Q: The target is a BrnT family toxin from Alphaproteobacteria, possibly one domain of it: MEYEFDPAKDARNIAERGLSLALAPYVFEGLVHVVDDDRKDYGERRQVAFGLIRGRLFVCVFTDRGKVRRVISLRKANSREIAAYAPKDHV

The starting minibinder is: MLEIIREIMKGKLSEEEIKARAEGFEESIEILKERPGFDEEKYKKMFIKSLKDPEGQEEVANYVKSLLQ

Structure prediction before any mutation:
């Protein structure tokens, strides 16, 4: 899987959250759950990945085209998402 | 790091945005410190450069990608 991102979206994610989109592959290394992002017609299929990094849950919005995964945003999960998706007894 | 970000981004970001960026920097360190070859001081310098120079963000991204190989 090859990862890419728009530099403008990366700059926005850093500005809003202090996280570079280049970190997104780590979310997929600890992947727990993926859902479709149907909130809006983006002209592409967007999905939301939930993944554990060092026991903390992160949320990554992405789209796949063949072997290329385009990363759109990355953030820490909120407490509601942690309760819903994080394993409580995972080691 | 918070003070460095505040000085550089003065007039460009709200205090809340400055704090969020500092927190994200700290989260990035925690994520990357497991990777073989991660150099925290090098990453910090690149991150600071990215605050002063919009093209510096690409250097940060490329460094992170290099750690994945």
């Amino acid at each position: 899987m090859e990862y890419e991102f728009d530099p403008a979206k990366d700059a926005r994610n850093i500005a809003e959250r202090g996280l570079s989109l280049a970190l997104a592959p780590y979310v997929f290394e600890g992947l727990v759950h993926v859902v479709d992002d149907d909130r809006k017609d983006y002209g592409e299929r967007r999905q939301v990945a939930f993944g554990l990094i060092r026991g903390r849950l992160f949320v990554c919005v992405f789209t796949d085209r063949g072997k290329v995964r385009r990363v759109i945003s990355l953030r820490k999960a909120n407490s509601r998402e942690i309760a819903a998706y994080a394993p409580k007894d995972h080691v | 790091m918070l003070e460095i970000i505040r000085e550089i981004m003065k007039g460009k970001l709200s205090e809340e945005e400055i704090k969020a960026r500092a927190e994200g920097f700290e989260e990035s360190i925690e994520i990357l410190k497991e990777r073989p070859g991660f150099d925290e001081e090098k990453y910090k310098k690149m991150f600071i450069k990215s605050l002063k120079d919009p093209e510096g963000q690409e250097e940060v991204a490329n460094y992170v990608k290099s750690l994945l190989q």

A: Every structure and effect described here is computed by a prediction model, not measured.

Q: Binder E27, in helix 2, forms salt bridges with target R56 and K76, and loop residue R35 rests on target Y26. After E27F and R35E, does predicted binding go down?

A: No, it stays about level, so the parent sequence is unchanged. F27 packs against target R56, F58 and K76, while E35 hydrogen-bonds to Y26. New packing may offset the lost salt bridges.

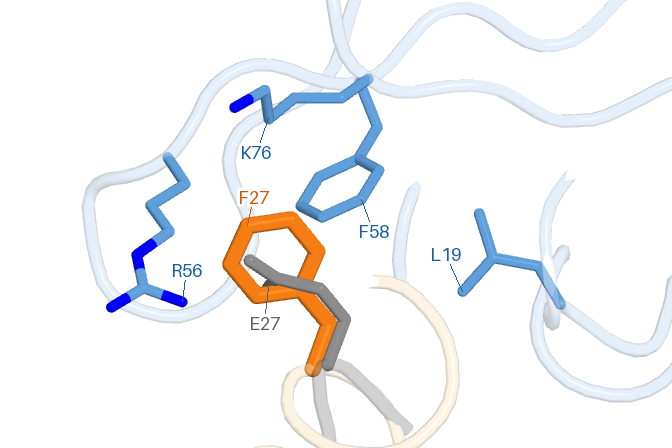
E27F beside target R56, F58 and K76, with the old side chain gray, the new one orange and target residues blue. These views use one predicted model apiece and draw its polar contacts as dashes; the text counts only contacts that most of the models share.

Q: In helix 2, G24 grazes target R17, G18 and L19, and F25 grazes G18. G24A with F25Y: keep or toss?

A: Toss; predicted binding worsens, and the variant has no reliable placement. Glycine may allow a close approach that even a methyl group obstructs, though F25Y could also be responsible.

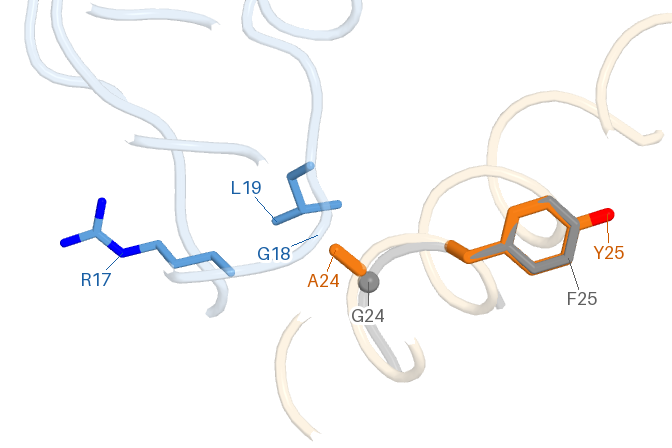
G24A and F25Y overlaid on the parent pose, near target R17, G18 and L19.

Q: Also in helix 2, E17 brushes target A15, and S28 brushes G18, L19 and L23. With E17R and S28G, is binding tightened or loosened?

A: Seemingly neither in the prediction, so neither is adopted. Binder R17 gains a salt bridge to target E16, and G28 just reaches L19. These contacts may be too marginal to matter.

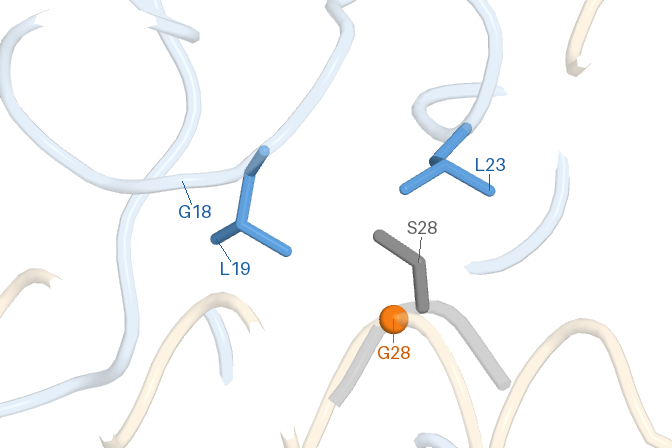
S28G near target G18, L19 and L23.

Q: L68, in helix 4, lies against target P25 and Y26. Does L68M lower binding?

A: No, predicted binding rises, and this becomes the parent sequence. M68 packs on target Y26, and binder R21 gains a hydrogen bond to the backbone of target A15. Methionine's flexibility may let the binder settle differently, but other contacts are lost, so the cause is unclear.

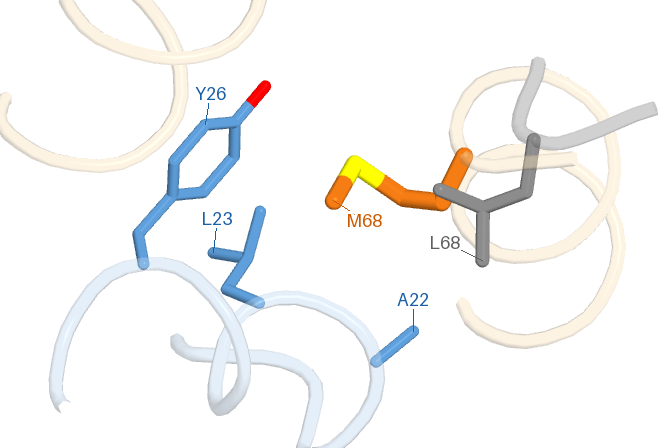
L68M near target A22, L23 and Y26, with the old binder overlaid on the new pose.

Q: R35 now only skims target Y26, and S50, in helix 3, has no consistent target contact. Keep or toss R35F with S50A?

A: Toss; binding is predicted to weaken, with an uncertain pose. The sparse original contacts don't explain why.

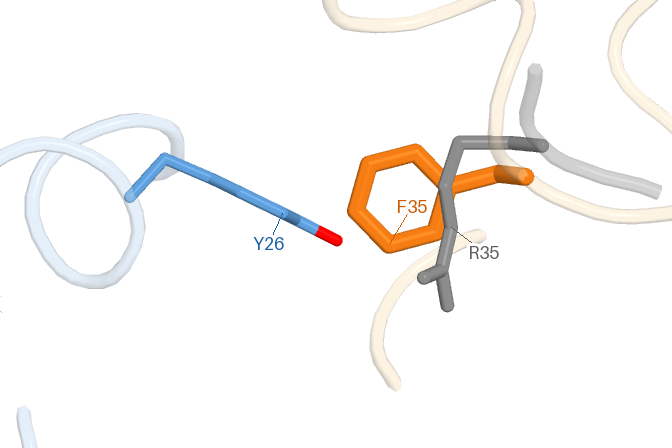
R35F beside target Y26.

Q: G24 sits by target R17, G18 and L19, and R35 by Y26. Do G24R and R35F tighten or loosen binding?

A: The model loosens it greatly and finds no convincing pose. Arginine at 24 could crowd the target and repel its R17, although R35F may contribute.

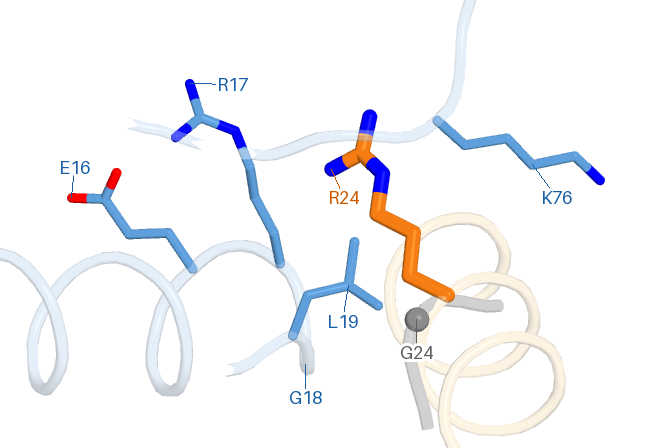
G24R overlaid on the parent pose, near target R17, G18, L19 and K76.

Q: F25 skims target G18, while E27 packs on R56 and F58 and pairs with the charges of R56 and K76. Does binding fall after F25L and E27K?

A: Yes, predicted binding falls sharply, leaving no trustworthy pose. Lysine would face positive target side chains, so repulsion is plausible, but F25L's share is unknown.

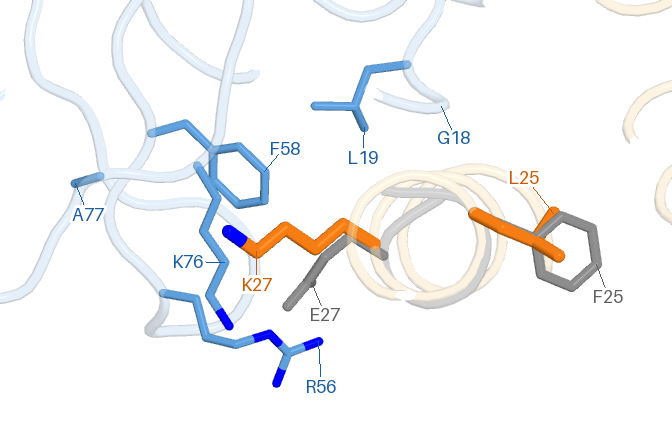
E27K and F25L overlaid on the parent pose, near target G18, R56, F58 and K76.

Q: What about E27K, removing those same salt bridges, with V60F, where helix 4 meets target I14? Keep or toss?

A: Toss; modelled binding worsens, and the placement is again doubtful. The recurrence fits charge repulsion at 27, though phenylalanine may also be too bulky against target I14.

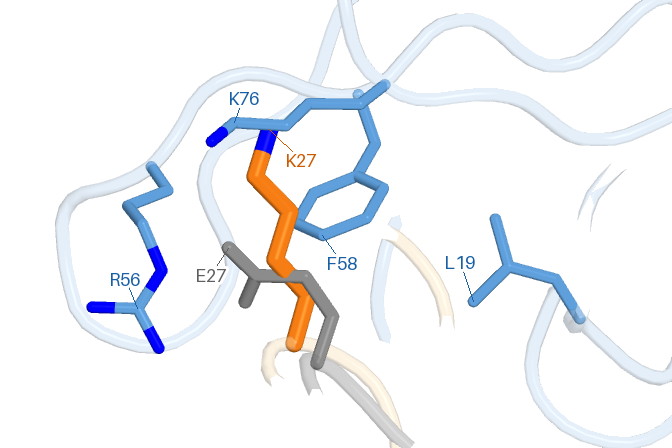
E27K overlaid on the parent pose, near target R56, F58 and K76.

Q: E27 faces target R56, F58 and K76, and I31, a helical turn away, touches L23, Y26 and I53. Are E27W and I31W tightening or loosening?

A: Tightening, by the prediction, and both join the parent sequence. W27 packs on target L19, R56, F58 and K76. W31 covers L19, L23, Y26, I53 and F58, with a hydrogen bond to Y26 involving backbone. The broad rings probably fill this hydrophobic patch better, and tryptophan can lie along the long arginine and lysine side chains.

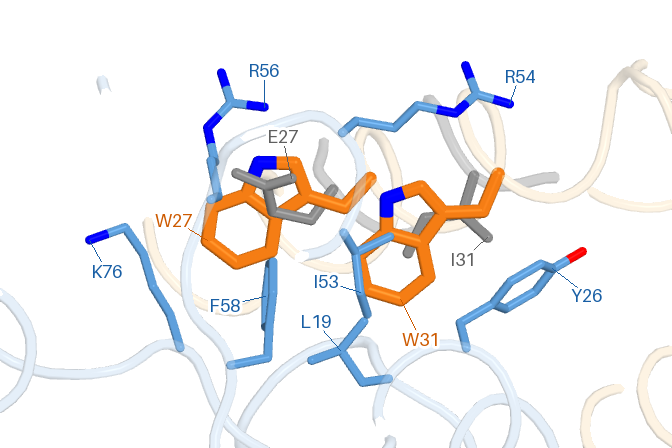
I31W and E27W against target L19, Y26, I53, R56, F58 and K76.

Q: A20, in helix 2, grazes target E16 and R17, and Q57, in helix 4, packs on A11. Do A20V and Q57K reduce binding?

A: No, computed binding increases, and both carry forward. V20 still touches lightly, while K57 stretches across target A11, I14 and A15. Extra nonpolar contact may help, but neither mutation can be credited alone.

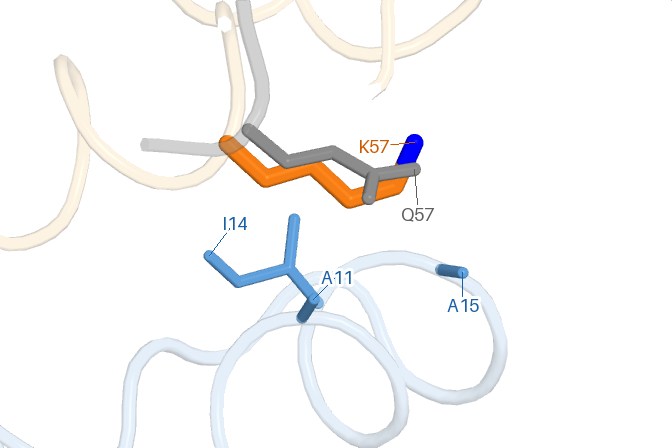
Q57K beside target A11, I14 and A15.

Q: W31 covers the target patch around L23, Y26 and F58, and R35 skims Y26. W31E with R35F: keep or toss?

A: Toss; predicted binding is far weaker, and the binder shifts. E31 gains a salt bridge to target R54 but loses L19 and F58, while F35 only brushes A22 and Y26. A charge is probably a poor substitute for a large ring here.

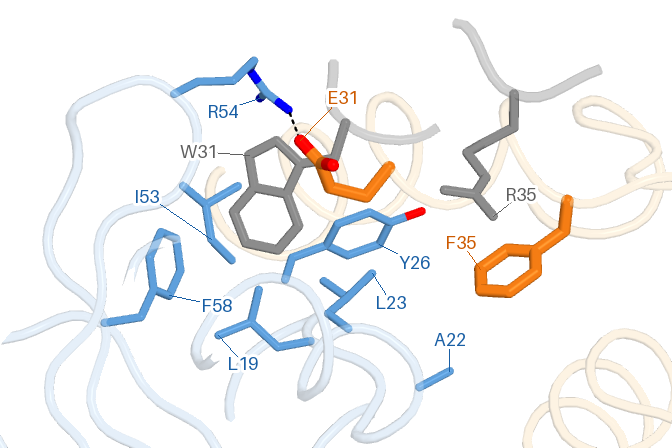
W31E and R35F near target A22, L23, Y26, R54 and F58.

Q: G24 borders target R17, G18 and L19, and K57 lies on A11, I14 and A15. Is binding tighter or looser with G24K and K57L?

A: Much looser in the model, with no dependable pose. Another setback involving position 24 suggests little room there, though K57L may share responsibility.

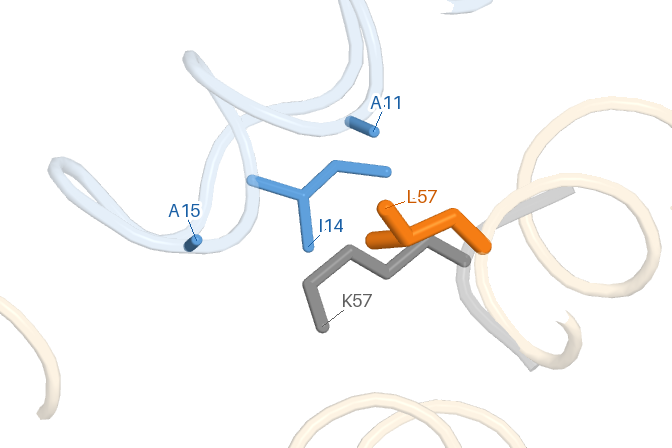
K57L overlaid on the parent pose, near target A11, I14 and A15.

Q: E30, in helix 2, contacts target R54 and forms a salt bridge with R56; F47, in helix 3, rests on G18. Does binding drop after E30M and F47P?

A: Yes, it is predicted to drop. M30 keeps the packing and backbone hydrogen bond with target R54 but loses the salt bridge, and P47 loses G18. The missing charge could matter, as could proline disrupting the helix.

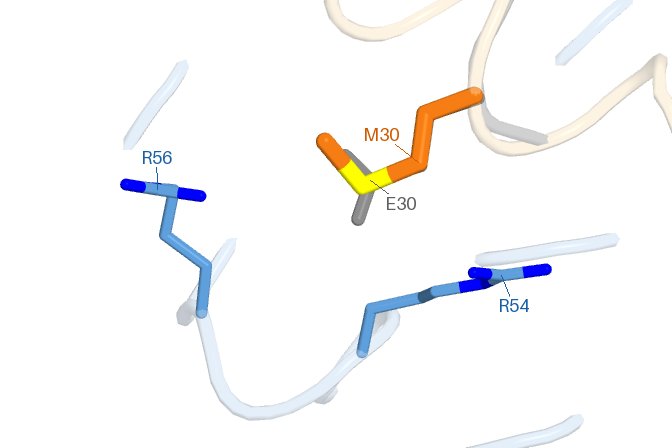
E30M beside target R54 and R56.

Q: With F47 on target G18 and K57 on A11, I14 and A15, are F47Q and K57Q ones to keep or toss?

A: Keep; predicted binding improves, giving a new parent sequence. Q47 has no lasting target contact, and the restored Q57 packs only on I14. Binder F25 now packs on target G18, and V64 on S20, but these exchanges don't clearly explain the gain.

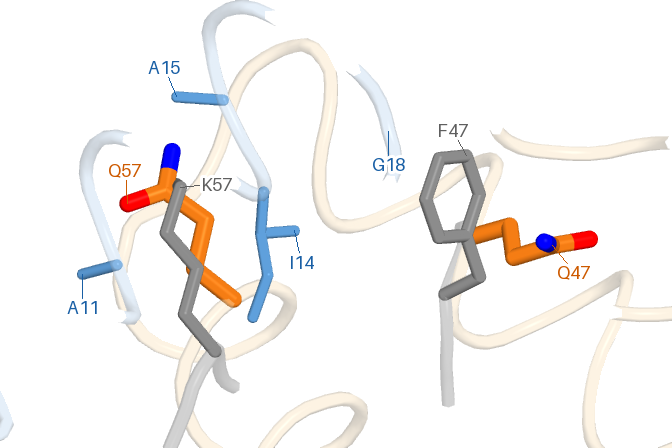
K57Q and F47Q near target A11, I14, A15 and G18.

Q: S28 brushes target G18, L19 and L23, and M68 packs on P25 and Y26. Do S28R and M68Q tighten or loosen things?

A: Predicted binding loosens severely, and the pose is unresolved. Arginine may not fit at 28, and polar glutamine may suit those target rings less than methionine does.

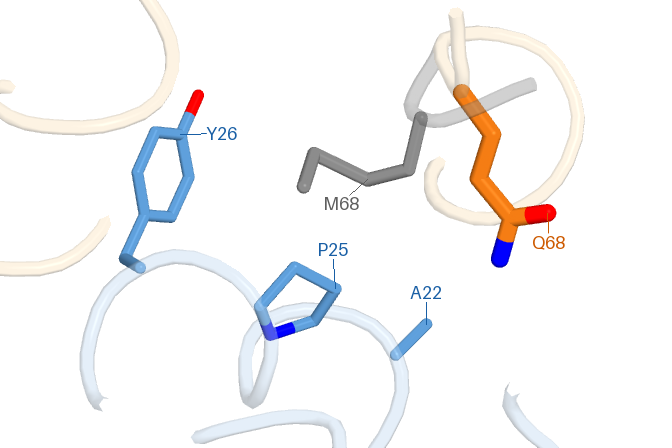
M68Q overlaid on the parent pose, near target A22, P25 and Y26.

Q: W27 lies on target R56, F58 and K76, and W31 spans L19, L23, Y26, I53 and F58. Do the reversions W27E and W31I lower binding?

A: Yes, steeply, according to the model. E27 recovers its salt bridges, but I31 misses target L19, F58 and the hydrogen bond to Y26. Together, the tryptophans appear to outweigh those charge pairs.

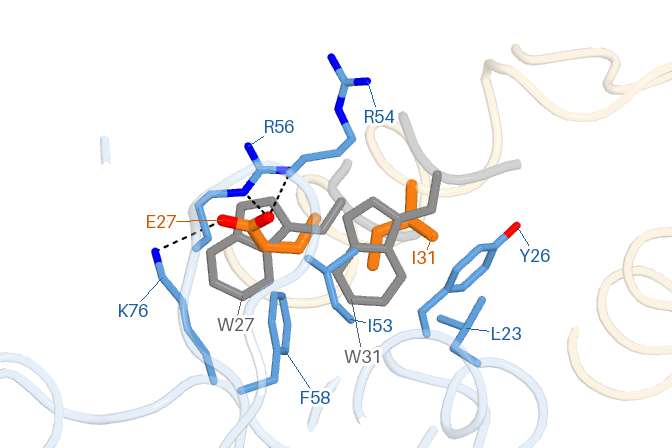
W31I and W27E near target L23, Y26, I53, R56, F58 and K76.

Q: A61, in helix 4, lightly touches target D10, I14 and S20. Keep or toss A61I?

A: Toss; computed binding worsens. I61 packs on target D10 and I14, but its branched bulk may crowd the interface or shield the aspartate from water.

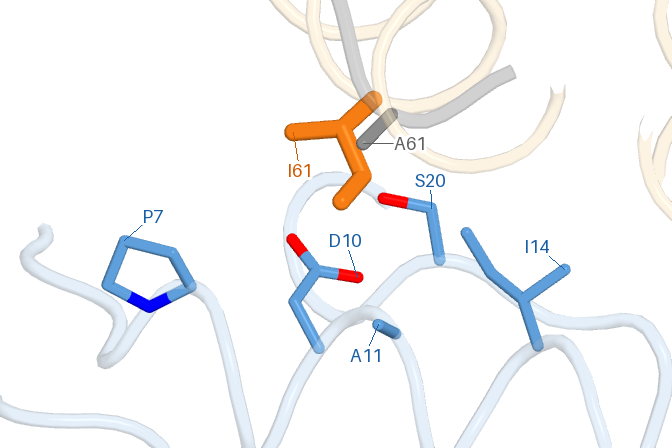
A61I near target D10, I14 and S20.

Q: Which design is best overall?

A: The current parent sequence, carrying A20V, E27W, I31W, F47Q and L68M. It has a confidently modelled interface and is predicted to bind far better than the start: MLEIIREIMKGKLSEEEIKVRAEGFEWSIEWLKERPGFDEEKYKKMQIKSLKDPEGQEEVANYVKSLMQ

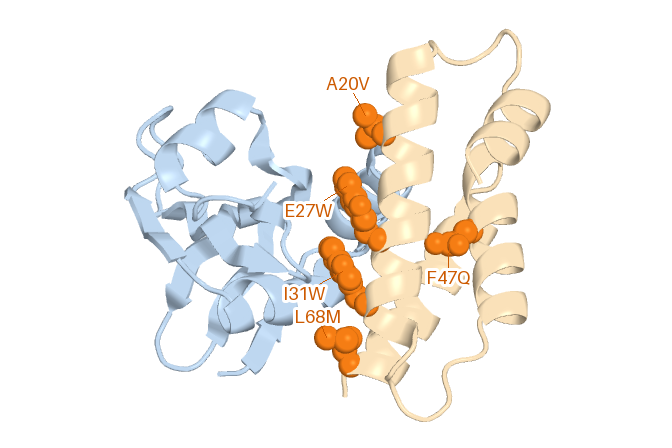
The final complex, with the target pale blue, the binder pale orange and side chains differing from the start as orange spheres.

Q: What does this target want from a binder?

A: The predictions favor large aromatics together at binder positions 27 and 31, covering the target's hydrophobic patch around L23, Y26, I53 and F58 and the neighboring R56 and K76. Acidic E30 and E34 complement target R56 and R54, while binder R21 hydrogen-bonds to the backbone of target A15 and E16. Helix 4 supplies nonpolar packing: V60 on target I14, V64 on A22 and L23, and methionine at 68 on P25 and Y26.

They also favor small residues at binder positions 24, 28 and 61. They disfavor lysine at 27, glutamate at 31, phenylalanine at 35, proline at 47 and glutamine at 68. Apart from position 61, these cautions come from paired mutations, so individual blame remains uncertain.